Engineer: The target is an RRM domain-containing protein from Osteoglossocephalai.

Target sequence: MNSNTHVIQVTNVSPSTTSEQMRTLFGFLGTIEELKLFPPDDSPLPVTSRVCFVKFLEAESVGVSQHLTNTVFVDRALIVVPFAEAKQPARVACS

Starting minibinder: MPKLGKYERIIIEAAEEELSEEELEEVFRILEEKGQNFQEMIKKFEGLSKKQAKRLLKAYFVAFSEFNPELKKMGRVFKKALKLLQ

Co-folded model of the target and the binder:
């Protein structure tokens, strides 16, 4: 692991995927402290994909989770990357 | 593939034990249809510790067995690989 983050960002998630399905899959890669799926399970928003953030108890789980990139889950291949926690707002455009 | 890692060899052995040649051709076709490649999937196990490999195999087993109806046979492969890894 070349990062101190405990969080992954999972993109290209099927719009029919639920937070429980994501928890089932990523729970095998490590103990999950927090999981957020956007839009949430009960959202009426018509989207073409969802984004999921998973916070693991152990940072080691982030590295293993990245290997699920390009794994088809439900109907499309996941993209899994480390996500910087509250270190600084680098992913938010400088405003 | 002359230089296969330990886990790649185990997964290939599991595939050959669990699936016929016809079944292997079928699942590889479905994987490619969905934008995946079996060799690329198993290459991702290169360099993993045993603990990490077991976790990834379990995740693949569940992903294919429960969430990819057309690829359930790949789930059997990863389940067998878990047994062989022990």
């Amino acid at each position: 692991m070349n990062s101190n983050t405990h969080v992954i960002q999972v993109t290209n998630v099927s719009p029919s995927t639920t937070s429980e399905q994501m928890r089932t899959l990523f729970g095998f890669l490590g103990t999950i402290e927090e999981l957020k799926l956007f839009p949430p399970d009960d959202s009426p928003l018509p989207v073409t994909s969802r984004v999921c953030f998973v916070k693991f108890l152990e940072a080691e789980s982030v590295g293993v989770s990245q290997h699920l990139t390009n794994t088809v889950f439900v109907d499309r291949a996941l993209i899994v990357v480390p996500f910087a926690e509250a270190k600084q707002p680098a992913r938010v455009a400088c405003s | 593939m002359p230089k296969l890692g330990k886990y790649e060899r185990i997964i290939i052995e599991a595939a050959e034990e669990e699936l016929s040649e016809e079944e292997l051709e079928e699942v590889f076709r479905i994987l490619e249809e969905k934008g995946q490649n079996f060799q690329e999937m198993i290459k991702k196990f290169e360099g993993l510790s045993k603990k990490q490999a077991k976790r990834l195999l379990k995740a693949y087993f569940v992903a294919f067995s429960e969430f990819n109806p057309e690829l359930k046979k790949m789930g059997r492969v990863f389940k067998k690989a878990l047994k062989l890894l022990q």

Analyst: Every structure and binding effect here is computed, not measured.

Engineer: The first trial is Q36→E, in a binder loop. Is it affinity-enhancing, affinity-reducing or affinity-neutral?

Analyst: Affinity-reducing, by prediction. Binder Q36 lies against target N70, T71 and V72, hydrogen-bonding to the backbones of N70 and V72. Glutamate trades the amide's hydrogen-bond donor for a negative charge, which may upset that arrangement, though the variant cannot be placed reliably. The starting design remains the running best.

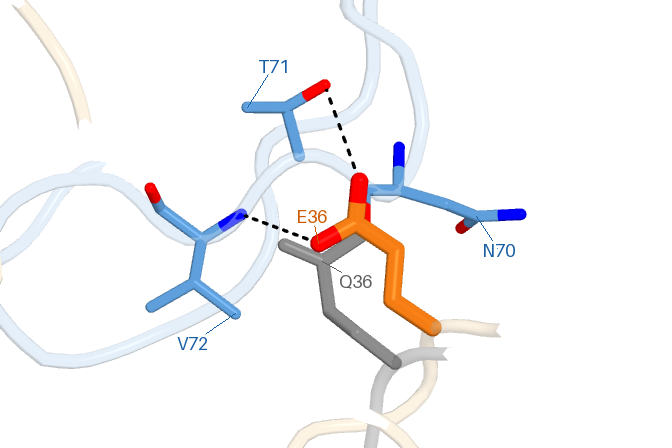
Q36→E beside target N70, T71 and V72, with the old side chain gray, the new one orange and target residues blue. Dashes in these pictures mark polar contacts in a single prediction; the text counts only contacts that most of the models share.

Engineer: Does Q36→F weaken the binder's hold?

Analyst: Yes, the predicted hold is greatly reduced, and the binding geometry becomes uncertain. Phenylalanine is bulky and has no polar group to offer the target's strand backbone, which probably makes it a poor fit. It is dropped.

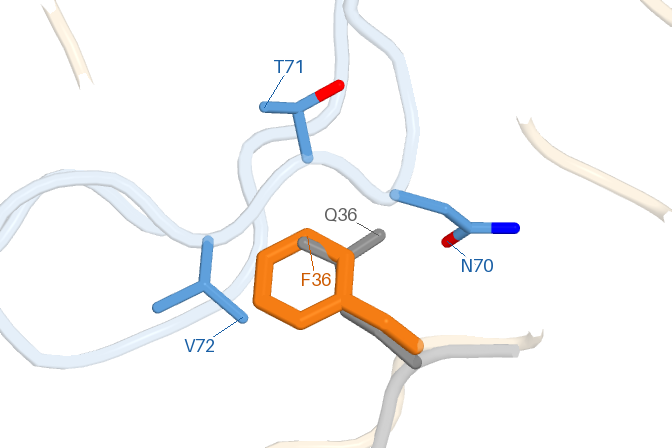
Q36→F, laid onto the earlier design's pose, near target N70, T71 and V72.

Engineer: Is A63→G, in the binder's fourth helix, a gain-of-affinity substitution?

Analyst: No, it reduces predicted affinity and is set aside. Alanine only grazes target L25 and F73, yet without it the model finds no dependable placement. Glycine's flexibility may loosen the helix that carries much of the interface.

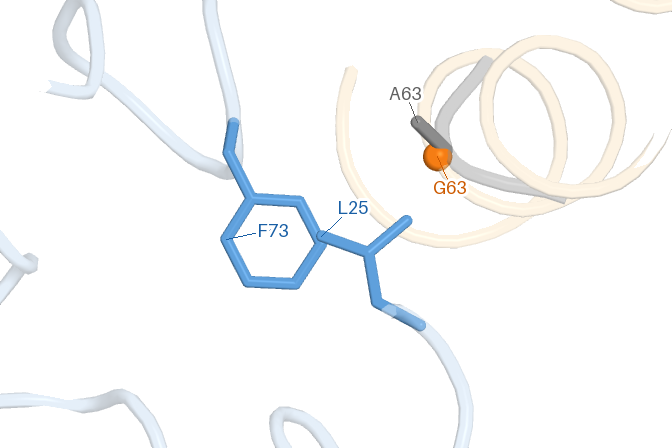
A63→G near target L25 and F73.

Engineer: How would you categorise K58→H, in the same helix?

Analyst: About affinity-neutral in the prediction. Lysine and histidine both rest against target F28, so either a long chain or a ring seems able to supply that contact. The running best keeps K58.

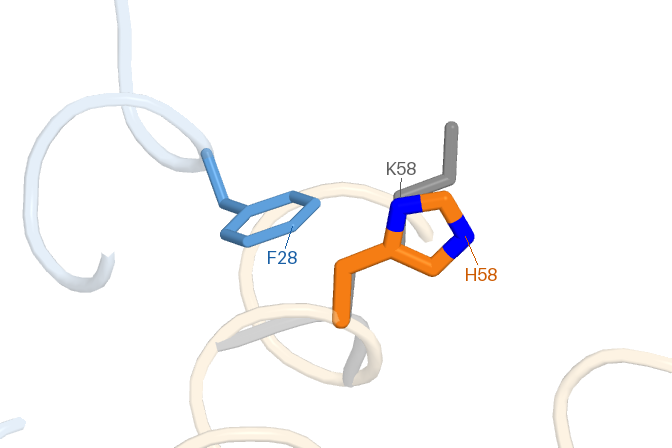
K58→H against target F28.

Engineer: Do K44→Y, in the third helix, and N68→Q, in the loop after the fourth, reduce the hold?

Analyst: Yes, the modelled hold falls sharply. Binder K44 touches target H67 and hydrogen-bonds to it and to the T69 backbone, while binder N68 bonds to the target's V72 backbone. A rigid ring or a longer amide could disturb these links, but the variant's position is unclear and neither substitution can be singled out. Both are dropped.

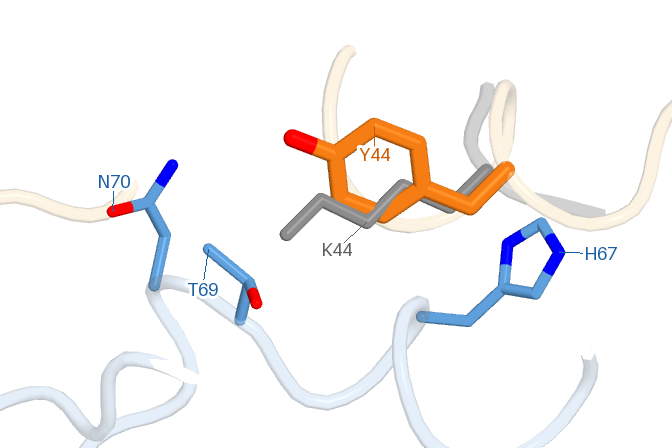
K44→Y near target H67, T69 and N70.

Engineer: Do Y60→K and F64→Y, both in the fourth helix, give a gain of affinity?

Analyst: Yes, predicted affinity improves. Binder Y60 lies against target L68 and T71 and bonds to the H67 backbone; lysine instead hydrogen-bonds to T71. Binder Y64 keeps phenylalanine's contact with T71 and also reaches target V72, bonding to its backbone, as the added hydroxyl would allow.

Elsewhere, binder R55 gains a bond to the target's F28 backbone, while binder Q36 loses its backbone bonds and its T71 contact. Polar groups reaching the target's strand may explain the gain, but credit belongs to the pair, which enters the running best.

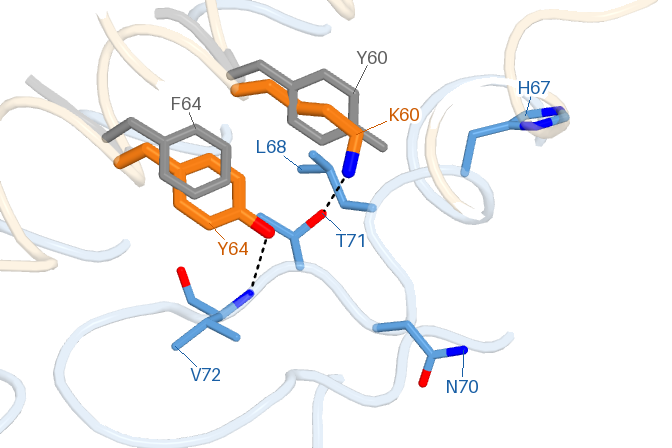
Y60→K and F64→Y beside target H67, L68, N70, T71 and V72.

Engineer: Where do V62→Q and A63→S fall, taken together?

Analyst: They are strongly affinity-reducing, as computed, and leave no trustworthy arrangement. Binder V62 sits against target F28, and A63 brushes target L25 and the strand from T71 to F73. Both substitutions bring polar groups to a largely hydrophobic surface, where shedding water may be costly. Their shares cannot be separated, and neither is kept.

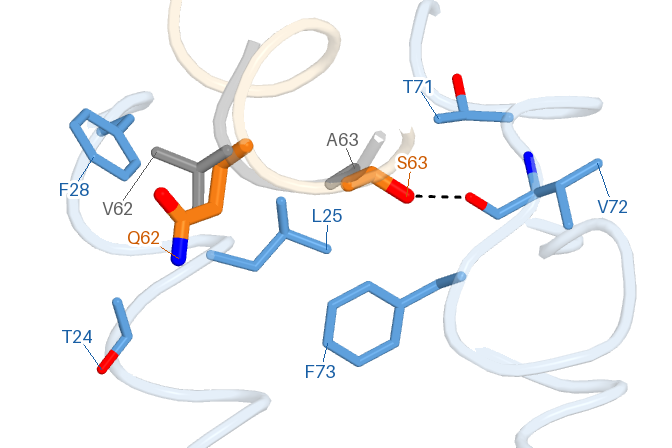
V62→Q and A63→S near target T24, L25, F28, T71, V72 and F73.

Engineer: Does the hold suffer with L48→Q, in a loop, and L56→M, in the fourth helix?

Analyst: Yes, the expected hold is much weaker, so both leucines stay. Binder L48 contacts target H67, and L56 meets both H67 and L68. Glutamine is polar and methionine more flexible, so either might cover this helical patch less well. With no reliable model of the complex, that remains an inference about the pair.

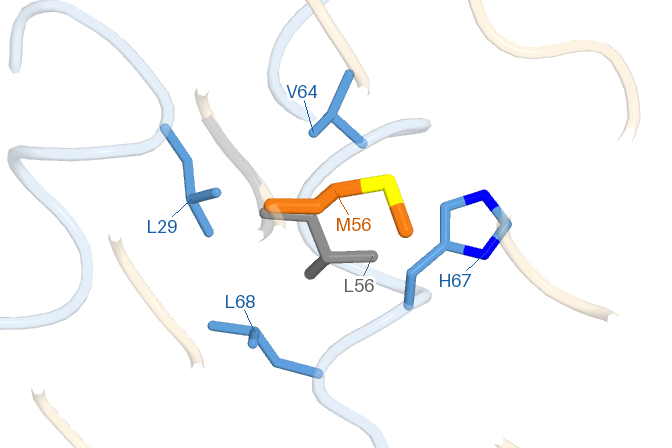
L56→M near target L29, V64, H67 and L68.

Engineer: Is L56→D alone a gain-of-affinity substitution?

Analyst: No, it greatly reduces predicted affinity, and the binder has no settled placement. Aspartate puts a short, charged side chain where leucine covers target H67 and L68, probably losing hydrophobic contact and burying a charge. It is dropped.

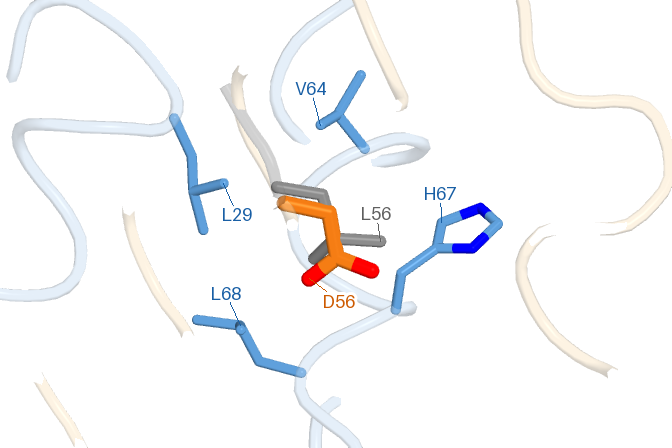
L56→D near target L29, V64, H67 and L68.

Engineer: Categorise N68→S, in the loop after the fourth helix.

Analyst: Affinity-enhancing, by prediction. Asparagine touches target V72 and bonds to its backbone; serine bonds to the backbones of both V72 and V74. A compact hydroxyl seems to suit the edge of this strand. Binder K44 also gains contact with target H67, while binder Q36 slips off V72. S68 joins the running best.

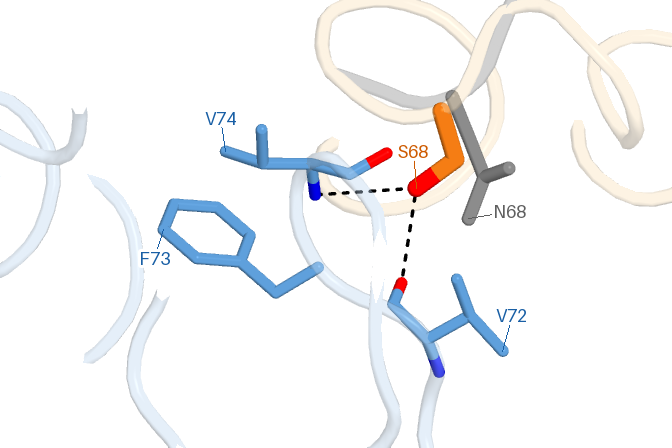
N68→S beside target V72, F73 and V74.

Engineer: Does A63→P loosen the hold?

Analyst: Yes, the computed hold drops steeply, with no clear binding geometry. Alanine's contacts with target L25, T71, V72 and F73 are light, but proline lacks the backbone NH that a helix needs. Like the glycine result, this suggests that A63 supports the helix's shape. It stays.

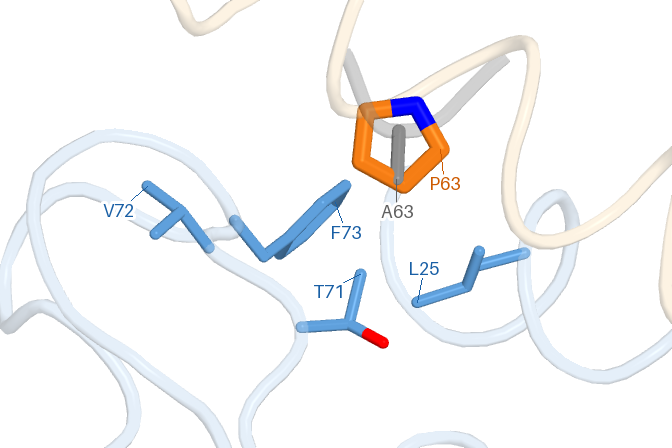
A63→P near target L25, T71, V72 and F73.

Engineer: Is Q36→E a gain-of-affinity substitution on the current running best?

Analyst: Yes, predicted affinity improves greatly. By now binder Q36 merely rests against target N70 and A77. Glutamate contacts N70 and T71 and hydrogen-bonds to the V72 backbone. Binder K34 trades a bond to the target's D75 backbone for a backbone-to-backbone bond with A77, binder K60 settles against T71, and binder Y64 lets go of V72.

The same substitution is unfavorable in the starting design, where glutamine has backbone bonds to lose. Here it has none, and the new lysine at binder position 60 may also help accommodate a negative charge. E36 is carried forward.

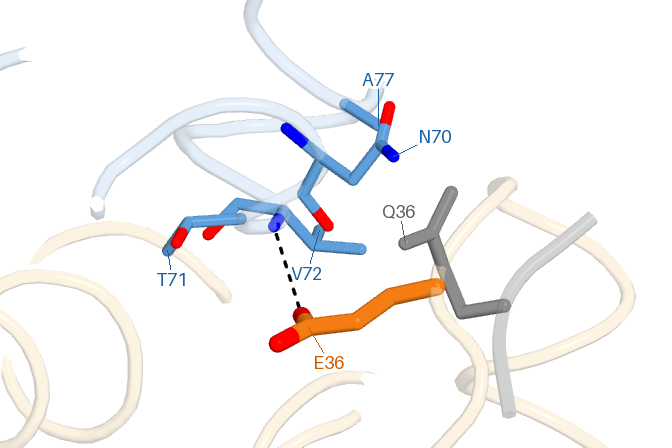
Q36→E beside target N70, T71, V72 and A77.

Engineer: Which category fits L31→Y, in the binder's second helix?

Analyst: Strongly affinity-reducing, in the model. Leucine only skims target V72, and tyrosine makes no lasting target contact. Binder K34 shifts from target A77 to D75, and binder E36 loses T71 and its V72 bond, although Y64 regains a bond there. The larger ring may displace the neighboring loop, so L31 stays.

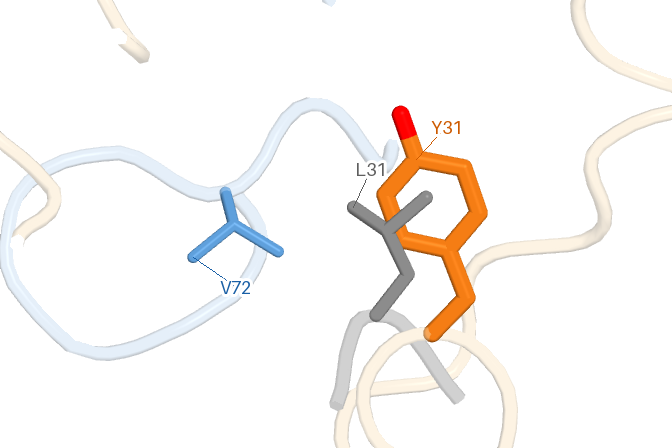
L31→Y near target V72.

Engineer: Do K44→S and F67→L, the latter in the fourth helix, reduce the hold?

Analyst: Yes, the predicted hold is far weaker. Binder S44 keeps the backbone hydrogen bond to target H67 but loses lysine's packing there. Binder F67 spans target Q21, T24 and F73 and pairs its backbone with V74. Leucine touches Q21, F73 and V74, but loses T24 and the backbone bond. The smaller side chain may fill this site poorly, though this trial alone cannot assign blame. Neither is kept.

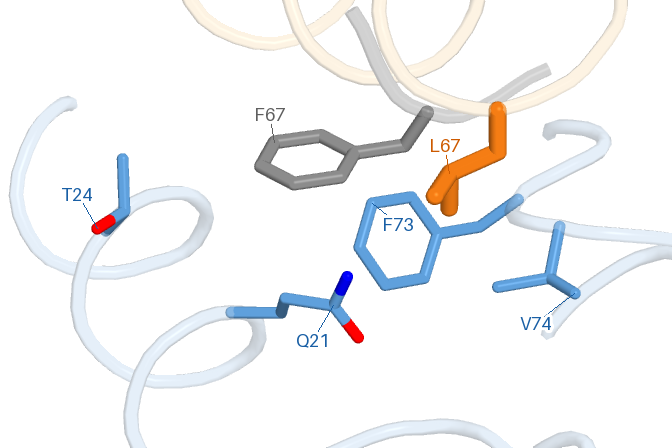
F67→L beside target Q21, T24, F73 and V74.

Engineer: Does K60→N bring a gain of affinity?

Analyst: No, it brings a large predicted loss. Lysine lies along target T71 and hydrogen-bonds to it, whereas asparagine hardly reaches T71 or L68. Binder K44 picks up a bond to T71, apparently without compensating. Reach, which the original tyrosine also has, seems to matter, and the lost positive charge may too. K60 stays.

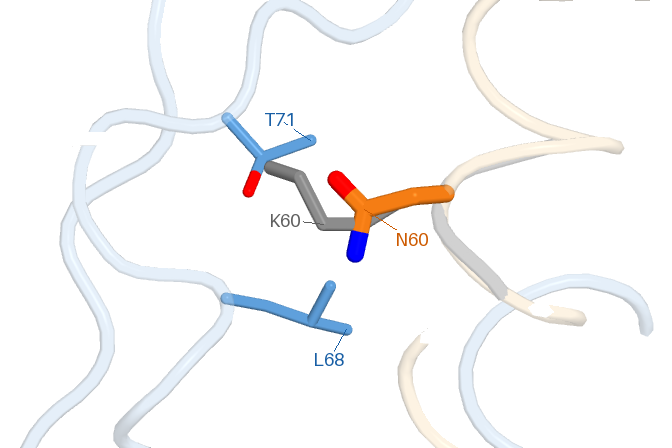
K60→N near target L68 and T71.

Engineer: How do you classify G35→W, in the loop after the second helix?

Analyst: As heavily affinity-reducing, by computation. Glycine lightly touches target N70 and A77, and tryptophan finds no stable contact. Binder K34 loses its bond to A77, and binder E36 loses T71 and its V72 bond. New contacts with target D75, V72 and V74 do not make up for this. The loop probably needs glycine's small size or backbone freedom, and G35 is retained.

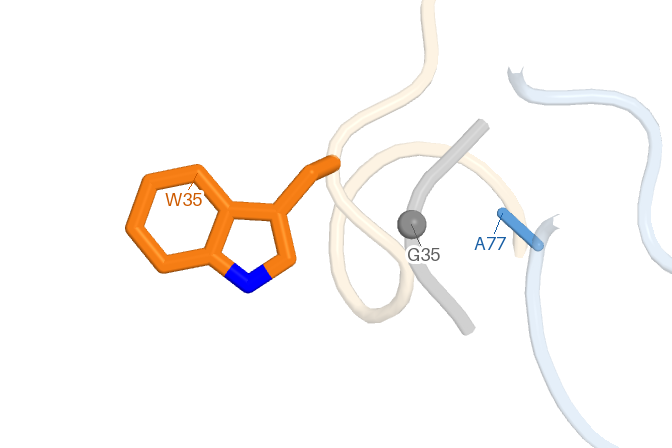
G35→W near target A77.

Engineer: Does K44→S by itself weaken the hold?

Analyst: No, the predicted hold is essentially unaffected. Serine gives up packing against target H67 but preserves the hydrogen bond, which comes from the binder's backbone, and binder K34 gains contact with target D75. This points to F67→L as the main cause of the earlier pair's loss. The running best keeps K44.

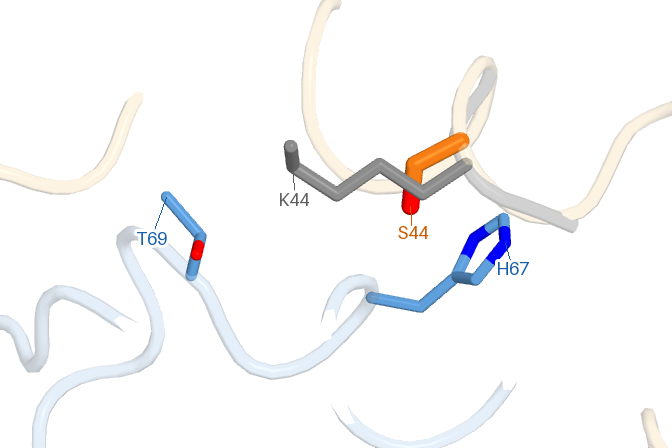
K44→S near target H67 and T69.

Engineer: Is L71→Q, in the loop after the fourth helix, a gain-of-affinity substitution?

Analyst: No, modelled affinity falls a long way. Both side chains touch target V72, but glutamine is a more polar partner for valine. Binder K34 loses its A77 bond and binder E36 its T71 contact, while binder R55 gains contact with target F28 and binder S68 a bond to V72. These mixed shifts do not fully explain so large a loss. Leucine stays.

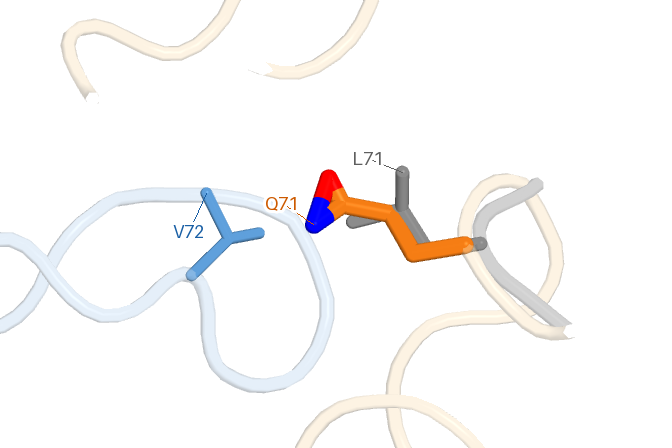
L71→Q against target V72.

Engineer: Which design is best overall?

Analyst: The one carrying Q36→E, Y60→K, F64→Y and N68→S. It is predicted to bind far better than the start, with a confidently modelled interface.

Final sequence: MPKLGKYERIIIEAAEEELSEEELEEVFRILEEKGENFQEMIKKFEGLSKKQAKRLLKAKFVAYSEFSPELKKMGRVFKKALKLLQ

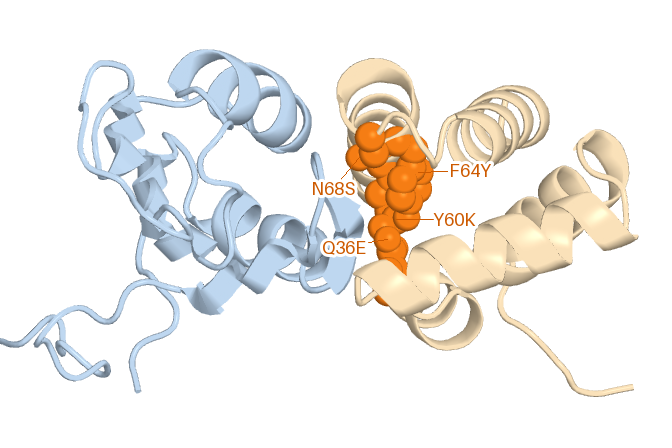
The final complex, with the target pale blue, the binder pale orange and side chains that differ from the start shown as orange spheres.

Engineer: What does this target want from a binder?

Analyst: The predictions favor hydrophobic cover for its helices and well-placed hydrogen bonds along its strands. On the helical side, binder L56, A59 and V62 cover target H67, L68, L29 and F28, and the aromatic F67 lies across target Q21, T24 and F73.

Along target N70 to A77, they favor a long lysine at binder position 60 reaching T71, introduced together with Y64, and a small serine at 68 bonding to the V74 backbone. Glutamate at 36 bonds to the V72 backbone, but is favored only with those other substitutions in place. The backbones of binder K34 and F67 add bonds, and binder L71 gives target V72 a hydrophobic partner.

Binder position 44 tolerates serine and 58 histidine. The predictions disfavor bulky aromatics at binder positions 31, 35 and 36, glycine or proline at 63, aspartate at 56, a short side chain at 60, glutamine at 71 and probably leucine at 67. Even residues that scarcely meet the target appear to matter, probably by holding their neighbors in place.